# Fitting a helical minibinder to a Roadblock/LAMTOR2 domain

The target was a Roadblock/LAMTOR2 domain-containing protein from Cyanobacteriota, and the sequence used may represent just one domain of it. Its binding site combined a helical surface, charged at both ends and mostly small or nonpolar in the middle, with neighboring loops.

Target sequence: MAINTQKLGNVLQNFVSITSNVQGAAMVTTDGLPLASCLPGSMDEERVSAMSAAMLSLGERIGRELGRGEMDRVYIHGQEGFSILTSCGADAVFLVLADKEAKQGVLMLEIKRALTELMLILS

Starting binder, 86 residues: SVEELKQSVEDTAARLKAELDALNAEVDAAGNNPLARILVDTTYALHGIVERLLARGDAQSFRVGRYHAEIMEFFMQMVIDELANN

Folding the sequences together gives this model.
């Protein structure tokens, strides 16, 4: 099964371009391999991808321990913005980086729309 | 070289696995510490990822595997700290 990483990249570039307050996005396997990315040039794609997969692994275990079921997403709020990791099927994670002015409700709607496109490409 | 990178990641993963097994035994012996247990179990999952990446055999997988090994060390230090404080 061949994944069309160019189509994934096109969706990510468009998502970052049209979505207010988004600074970057990436599609990552659960093993931390980047499938496609549109990240700020100062960021190490492979390091960010490995960190994303590790956070998913930890979040899944915490969720299981606390009886919350399978993890859907992780929010990380920092002083300069936040990161959202969302499960994308069984084997991938969608990472979004947003600045501190992002409106969370609007951002989540845009993420859901992007996930629909991304999941079709992964299928 | 790619071969040197592969060997470095293999050697690091084996060393960390041995240290992780020892930490797991300490967590078992300490009993009833859910945070330490979660951290150990997550670290074993990261080790599994490193092994899968080594099996893929390409340079990118080795570089990502090295980052996972760094994260393993970070989590293992958190286990050490948790056991020392509780």
């Amino acid at each position: 099964m061949a994944i069309n990483t160019q189509k994934l990249g096109n969706v990510l570039q468009n998502f970052v371009s049209i979505t207010s307050n988004v600074q970057g996005a990436a599609m990552v396997t659960t093993d931390g391999l980047p499938l496609a990315s549109c990240l700020p040039g100062s960021m190490d794609e492979e390091r960010v991808s490995a960190m994303s997969a590790a956070m998913l692994s930890l979040g899944e275990r915490i969720g299981r321990e606390l009886g919350r079921g399978e993890m859907d997403r992780v929010y990380i709020h920092g002083q300069e913005g936040f990161s959202i990791l969302t499960s994308c099927g069984a084997d991938a994670v969608f990472l979004v980086l947003a600045d501190k002015e992002a409106k969370q409700g609007v951002l989540m709607l845009e993420i859901k729309r992007a996930l629909t496109e991304l999941m079709l490409i992964l299928s | 070289s790619v071969e040197e990178l592969k060997q470095s990641v293999e050697d690091t993963a084996a060393r960390l696995k041995a240290e992780l097994d020892a930490l797991n035994a300490e967590v078992d012996a300490a009993g009833n510490n859910p945070l330490a247990r979660i951290l150990v179990d997550t670290t074993y999952a990261l080790h599994g990822i490193v092994e899968r990446l080594l099996a893929r055999g390409d340079a990118q997988s080795f570089r990502v595997g090295r980052y996972h090994a760094e994260i393993m060390e970070f989590f293992m230090q958190m286990v050490i700290d948790e056991l020392a404080n509780n």

All structures and outcomes here were computed predictions, and none was measured in a laboratory. Each design was compared with the parent sequence, meaning the best one up to that point.

## The target's D31 loop and its surroundings

H68Y scored below the starting binder and was dropped. On binder helix 3, H68 had hydrogen-bonded to the backbone of target D31 and rested against target A50. Tyrosine kept both interactions and added contacts with target D31 and G32. More contact did not mean a better fit, perhaps because the larger ring crowded the loop.

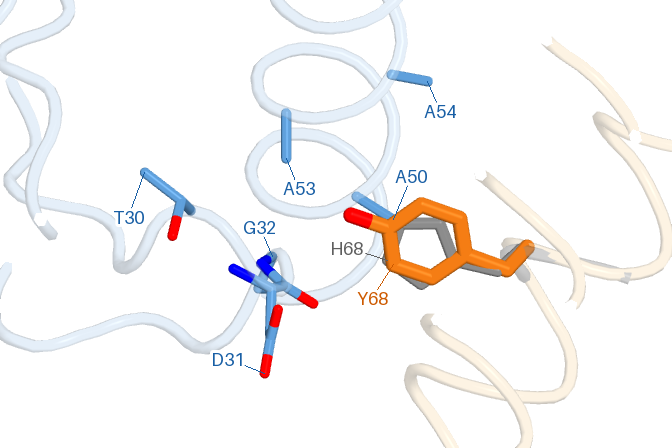
H68Y near target D31, G32 and A50, with the old side chain gray, the new one orange and target residues blue. Here and below, any dashes link polar atoms that lie close in one sampled model; only those that persist from model to model count as bonds in the text.

D41E+L53H ranked lower than the parent sequence. On binder helix 2, E41 formed a salt bridge with target R61 but also approached the like-charged target E65. Binder H53 retained leucine's contact with target L33 and bonded to the target's D31 backbone, while binder Q60 and V64 lost their contacts with target P34 and G32, respectively. Either mutation could have caused the decline.

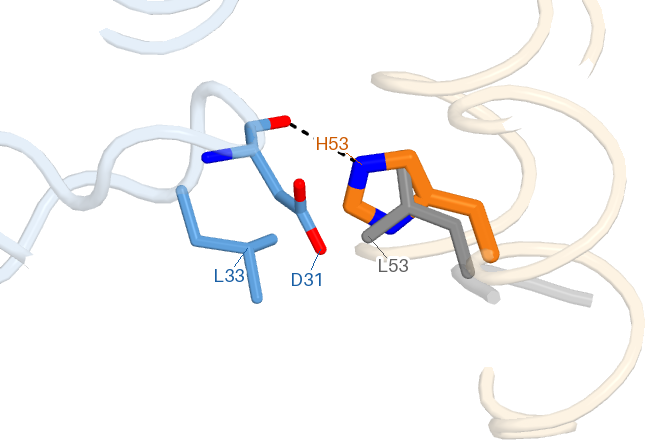
L53H beside target D31 and L33.

I49E+R52N+R63H scored far below the parent sequence. Binder I49 had leaned on target D31, and binder R52 and R63 had formed salt bridges with target D31 and E46. The mutant could not be placed reliably, so its contacts were unknown. Removing two arginines and adding an acid plausibly spoiled the charge match with these acidic residues.

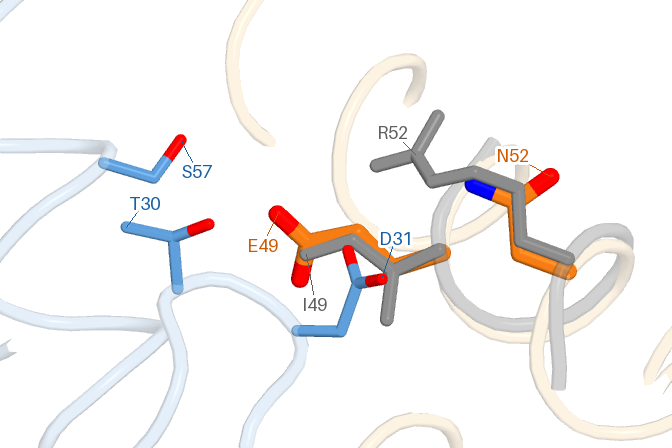
I49E and R52N near target T30, D31 and S57.

Q60N was predicted to diminish binding, leaving the starting binder as the parent sequence. Binder Q60 had touched target P34 and hydrogen-bonded to target E46. Asparagine carries the same amide on a chain one carbon shorter, and it only grazed target L33 and E46, suggesting that reach mattered.

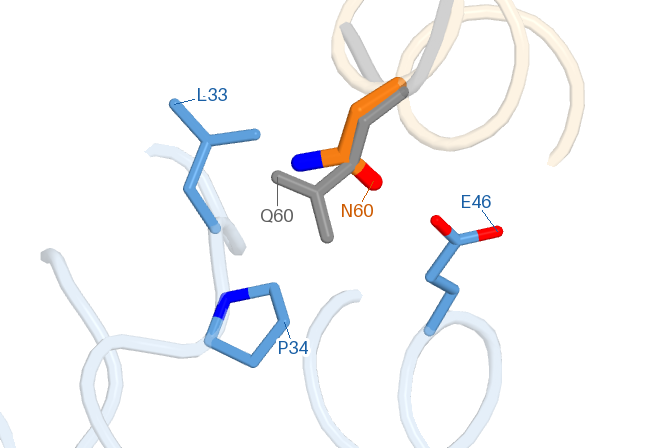
Q60N with target L33, P34 and E46.

## Binder helix 2, from target R61 to L33

A45D ranked higher and was carried forward. The binder's alanine had scarcely reached target R61, whereas aspartate formed a salt bridge with it. Binder D41, one helical turn away, now paired with the same arginine. The gain probably came from giving this positive charge two acidic partners.

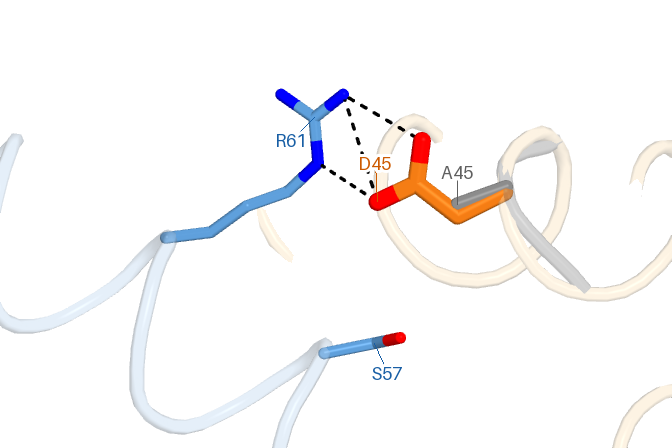
A45D beside target S57 and R61.

With L46V+R56V+V64L, the design fell far below the new parent sequence. Binder L46 had contacted target A54, binder R56 had lain against target L33, and binder V64 had nestled among target G32, L33 and E46. No dependable arrangement of the mutant complex emerged. Crowding by L64 or valine's weak preference for helices might have contributed, but the effects could not be separated.

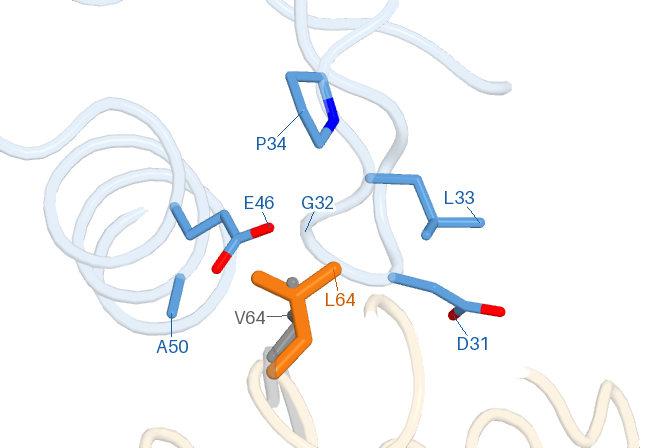
V64L among target G32, L33, P34 and E46.

D45W+R63Y scored below the parent sequence. Binder W45 exchanged the salt bridge with target R61 for a hydrogen bond to target S57. Binder Y63 still touched target E46 but could not pair with its charge. The aromatic rings apparently failed to compensate for the lost ion pairs.

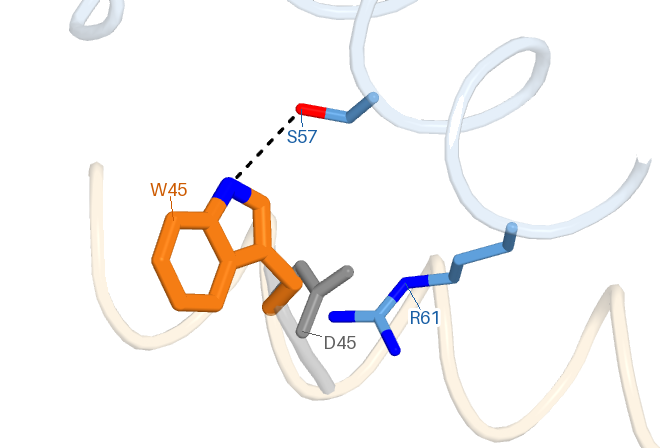
D45W beside target S57 and R61.

T42Y+L53Y was predicted to diminish binding sharply. Binder T42 had sat against target S57 and L58, and binder L53 against target L33. The prediction left the mutant's placement uncertain. One reasonable inference was that at least one tyrosine was too bulky for the space between the proteins.

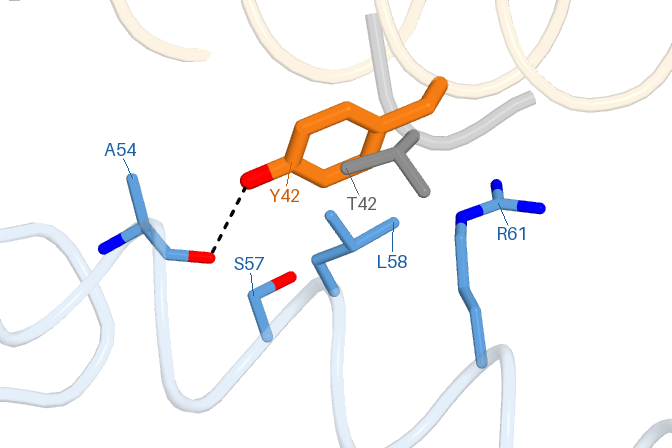
T42Y near target A54, S57, L58 and R61.

L46A+I49K scored above the parent sequence, and both mutations were kept alongside A45D. Binder A46 gave up leucine's contact with target A54. Where binder I49 had touched only target D31, lysine also reached target A53 and hydrogen-bonded to target S57 and the T30 backbone. Binder R52 gained packing against target D31, while binder I71 lost touch with target M51. Lysine's long chain and polar tip offered a likely explanation, although neither mutation was tested alone.

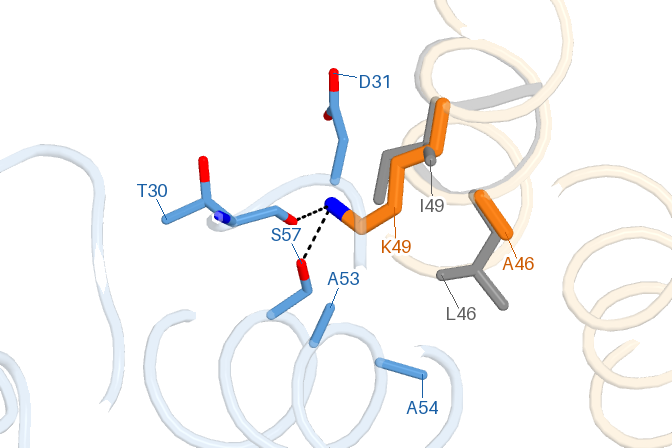
I49K and L46A with target T30, D31, A53, A54 and S57.

## Along the target helix, from D44 to E65

I38H+Y67Q ranked far lower than this updated parent sequence. Binder I38 had contacted target I62 and E65, but histidine kept only E65. Binder Y67 had spread across target D44, E46 and R47 and hydrogen-bonded to D44, whereas glutamine touched only target R47 and A50. Binder T42 also lost contact with target S57. Thinner packing at both ends of the site may have explained the large drop.

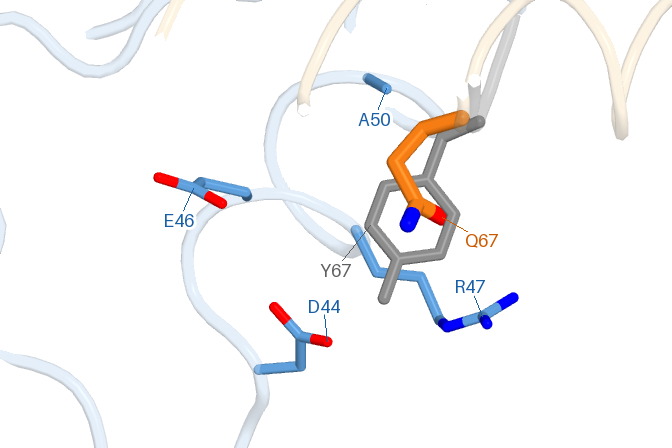
Y67Q near target D44, E46, R47 and A50.

K49R+I71V came out about level with the parent sequence and was not adopted. Binder R49 retained only the contact with target D31, and the shorter binder V71 touched target A54 but no longer A50. Target S57 gained a hydrogen bond from binder D45 and lost its contact with binder T42. These contacts did not readily explain the tie, which suggested that lysine's particular hydrogen bonds were replaceable.

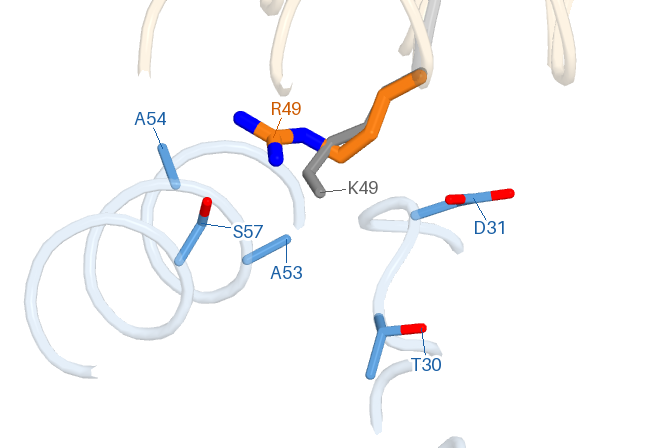
K49R near target T30, D31, A53 and S57.

For I38A+Y67R+H68Q, predicted binding was greatly diminished. Binder A38 no longer reached target I62 or E65. Binder R67 made a salt bridge with target D44 but brought its positive charge close to target R47. Binder Q68 kept the bond to the target's D31 backbone while losing target A50, and binder Q60 let go of target E46. Lost packing and charge repulsion may together have outweighed the new salt bridge.

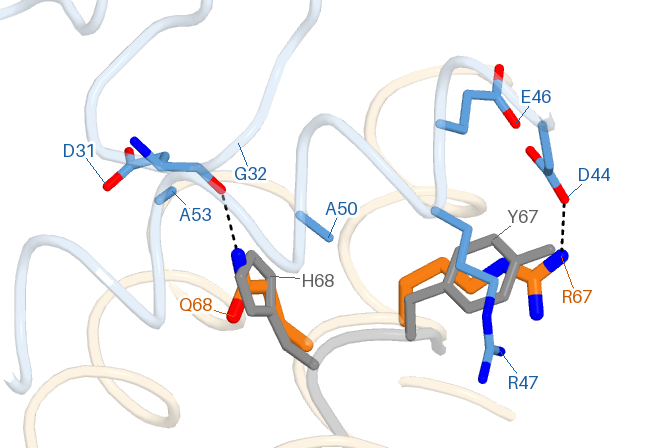
Y67R and H68Q with target D31, D44, E46, R47 and A50.

K49T+Y67F ranked lower than the parent sequence. Binder T49 still touched target D31 but lost lysine's links to target T30, A53 and S57. Binder F67 preserved the ring's packing but, lacking a hydroxyl, made no hydrogen bond to target D44. Because arginine at binder position 49 had shed the same links in a design that tied, the missing positive charge or the missing hydroxyl seemed the likelier cost.

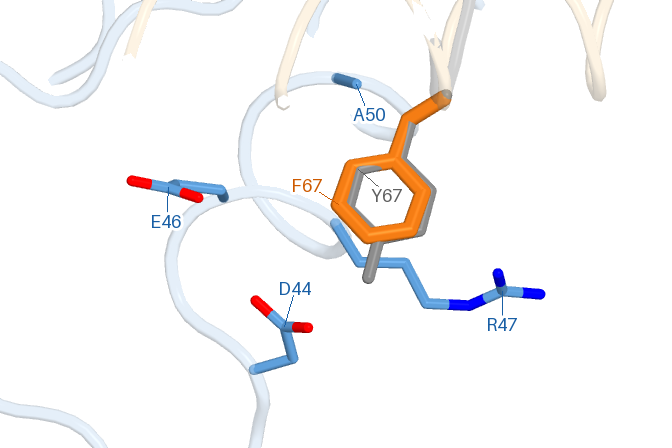
Y67F beside target D44, E46, R47 and A50.

R63E+Y67F+F75M also scored below the parent sequence, which stayed in place. Binder E63 lost the salt bridge with target E46 and set a negative charge near target D44. Binder F67 again lacked the bond to target D44, and binder M75 did not maintain phenylalanine's contact with target L58. Each loss was a plausible contributor.

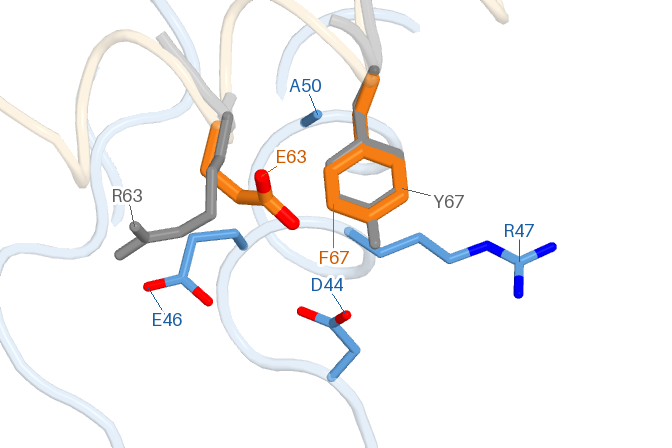
Y67F and R63E near target D44, E46 and R47.

## Binder helix 1 and the contact face of helices 2 and 3

A13L left the ranking essentially unchanged and was not kept. Neither alanine nor leucine at this position on binder helix 1 made a lasting contact with the target, consistent with a mutation outside the interface.

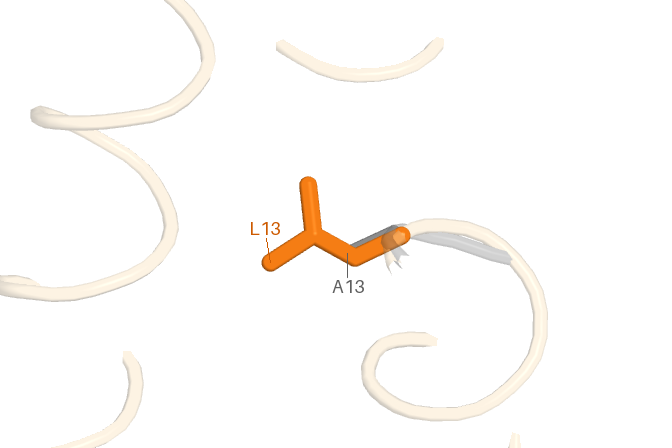
A13L, with no target residue near enough to be drawn.

P34I+H68T+F74S was predicted to boost binding, and all three mutations were retained. Binder I34 settled against target E65, which proline had only brushed. Binder T68 gave up histidine's bond to the target's D31 backbone and hardly reached target A50, while binder position 74 had no stable target contact before or after. Nearby, binder I71 regained target M51 and binder F75 gained target A54. A smaller residue at 68 may have let helix 3 sit better, and replacing proline may have steadied helix 2, but no mutation could be credited individually.

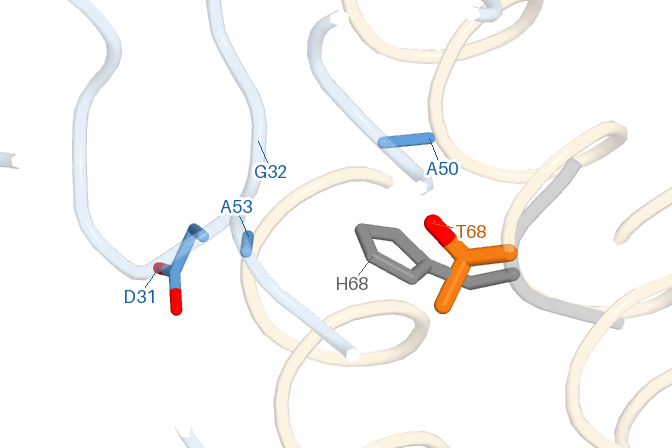
H68T near target D31, G32, A50 and A53.

## What this target wants from a binder

The best design carried P34I+A45D+L46A+I49K+H68T+F74S. It ranked far higher than the starting binder, and its interface was predicted with confidence.

Best sequence: SVEELKQSVEDTAARLKAELDALNAEVDAAGNNILARILVDTTYDAHGKVERLLARGDAQSFRVGRYTAEIMESFMQMVIDELANN

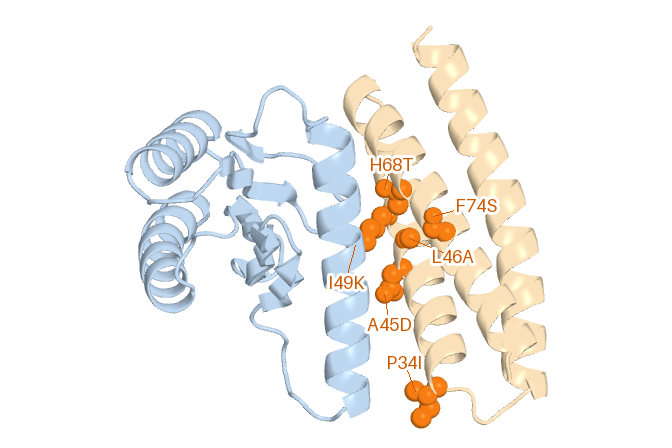
The whole final complex, with the target pale blue, the binder pale orange and side chains that differ from the start as orange spheres.

The predictions favored a binder that complemented the target's charges. Aspartates at binder positions 41 and 45 faced target R61, with A45D the only gain traced to a single mutation. Binder R52 and R63 paired with target D31 and E46. Binder position 49 appeared to suit a long, positive side chain, position 60 needed glutamine's reach, and tyrosine at 67 supplied both a ring for packing and a hydroxyl for target D44.

Around these polar contacts, the favored design placed binder I34 and I38 near target E65, binder T42 against target S57 and L58, binder L53, R56 and V64 around target L33, and binder I71 and F75 over the target's alanine-rich helix. Small residues were accommodated at binder positions 46 and 68.

The predictions argued against tyrosine at binder position 68 and asparagine at 60. With less certainty, since the mutations came in combinations, they also disfavored aromatic rings at 42, 45 or 53, replacing binder I38 or Y67, and putting acids opposite target D31, D44 or E46.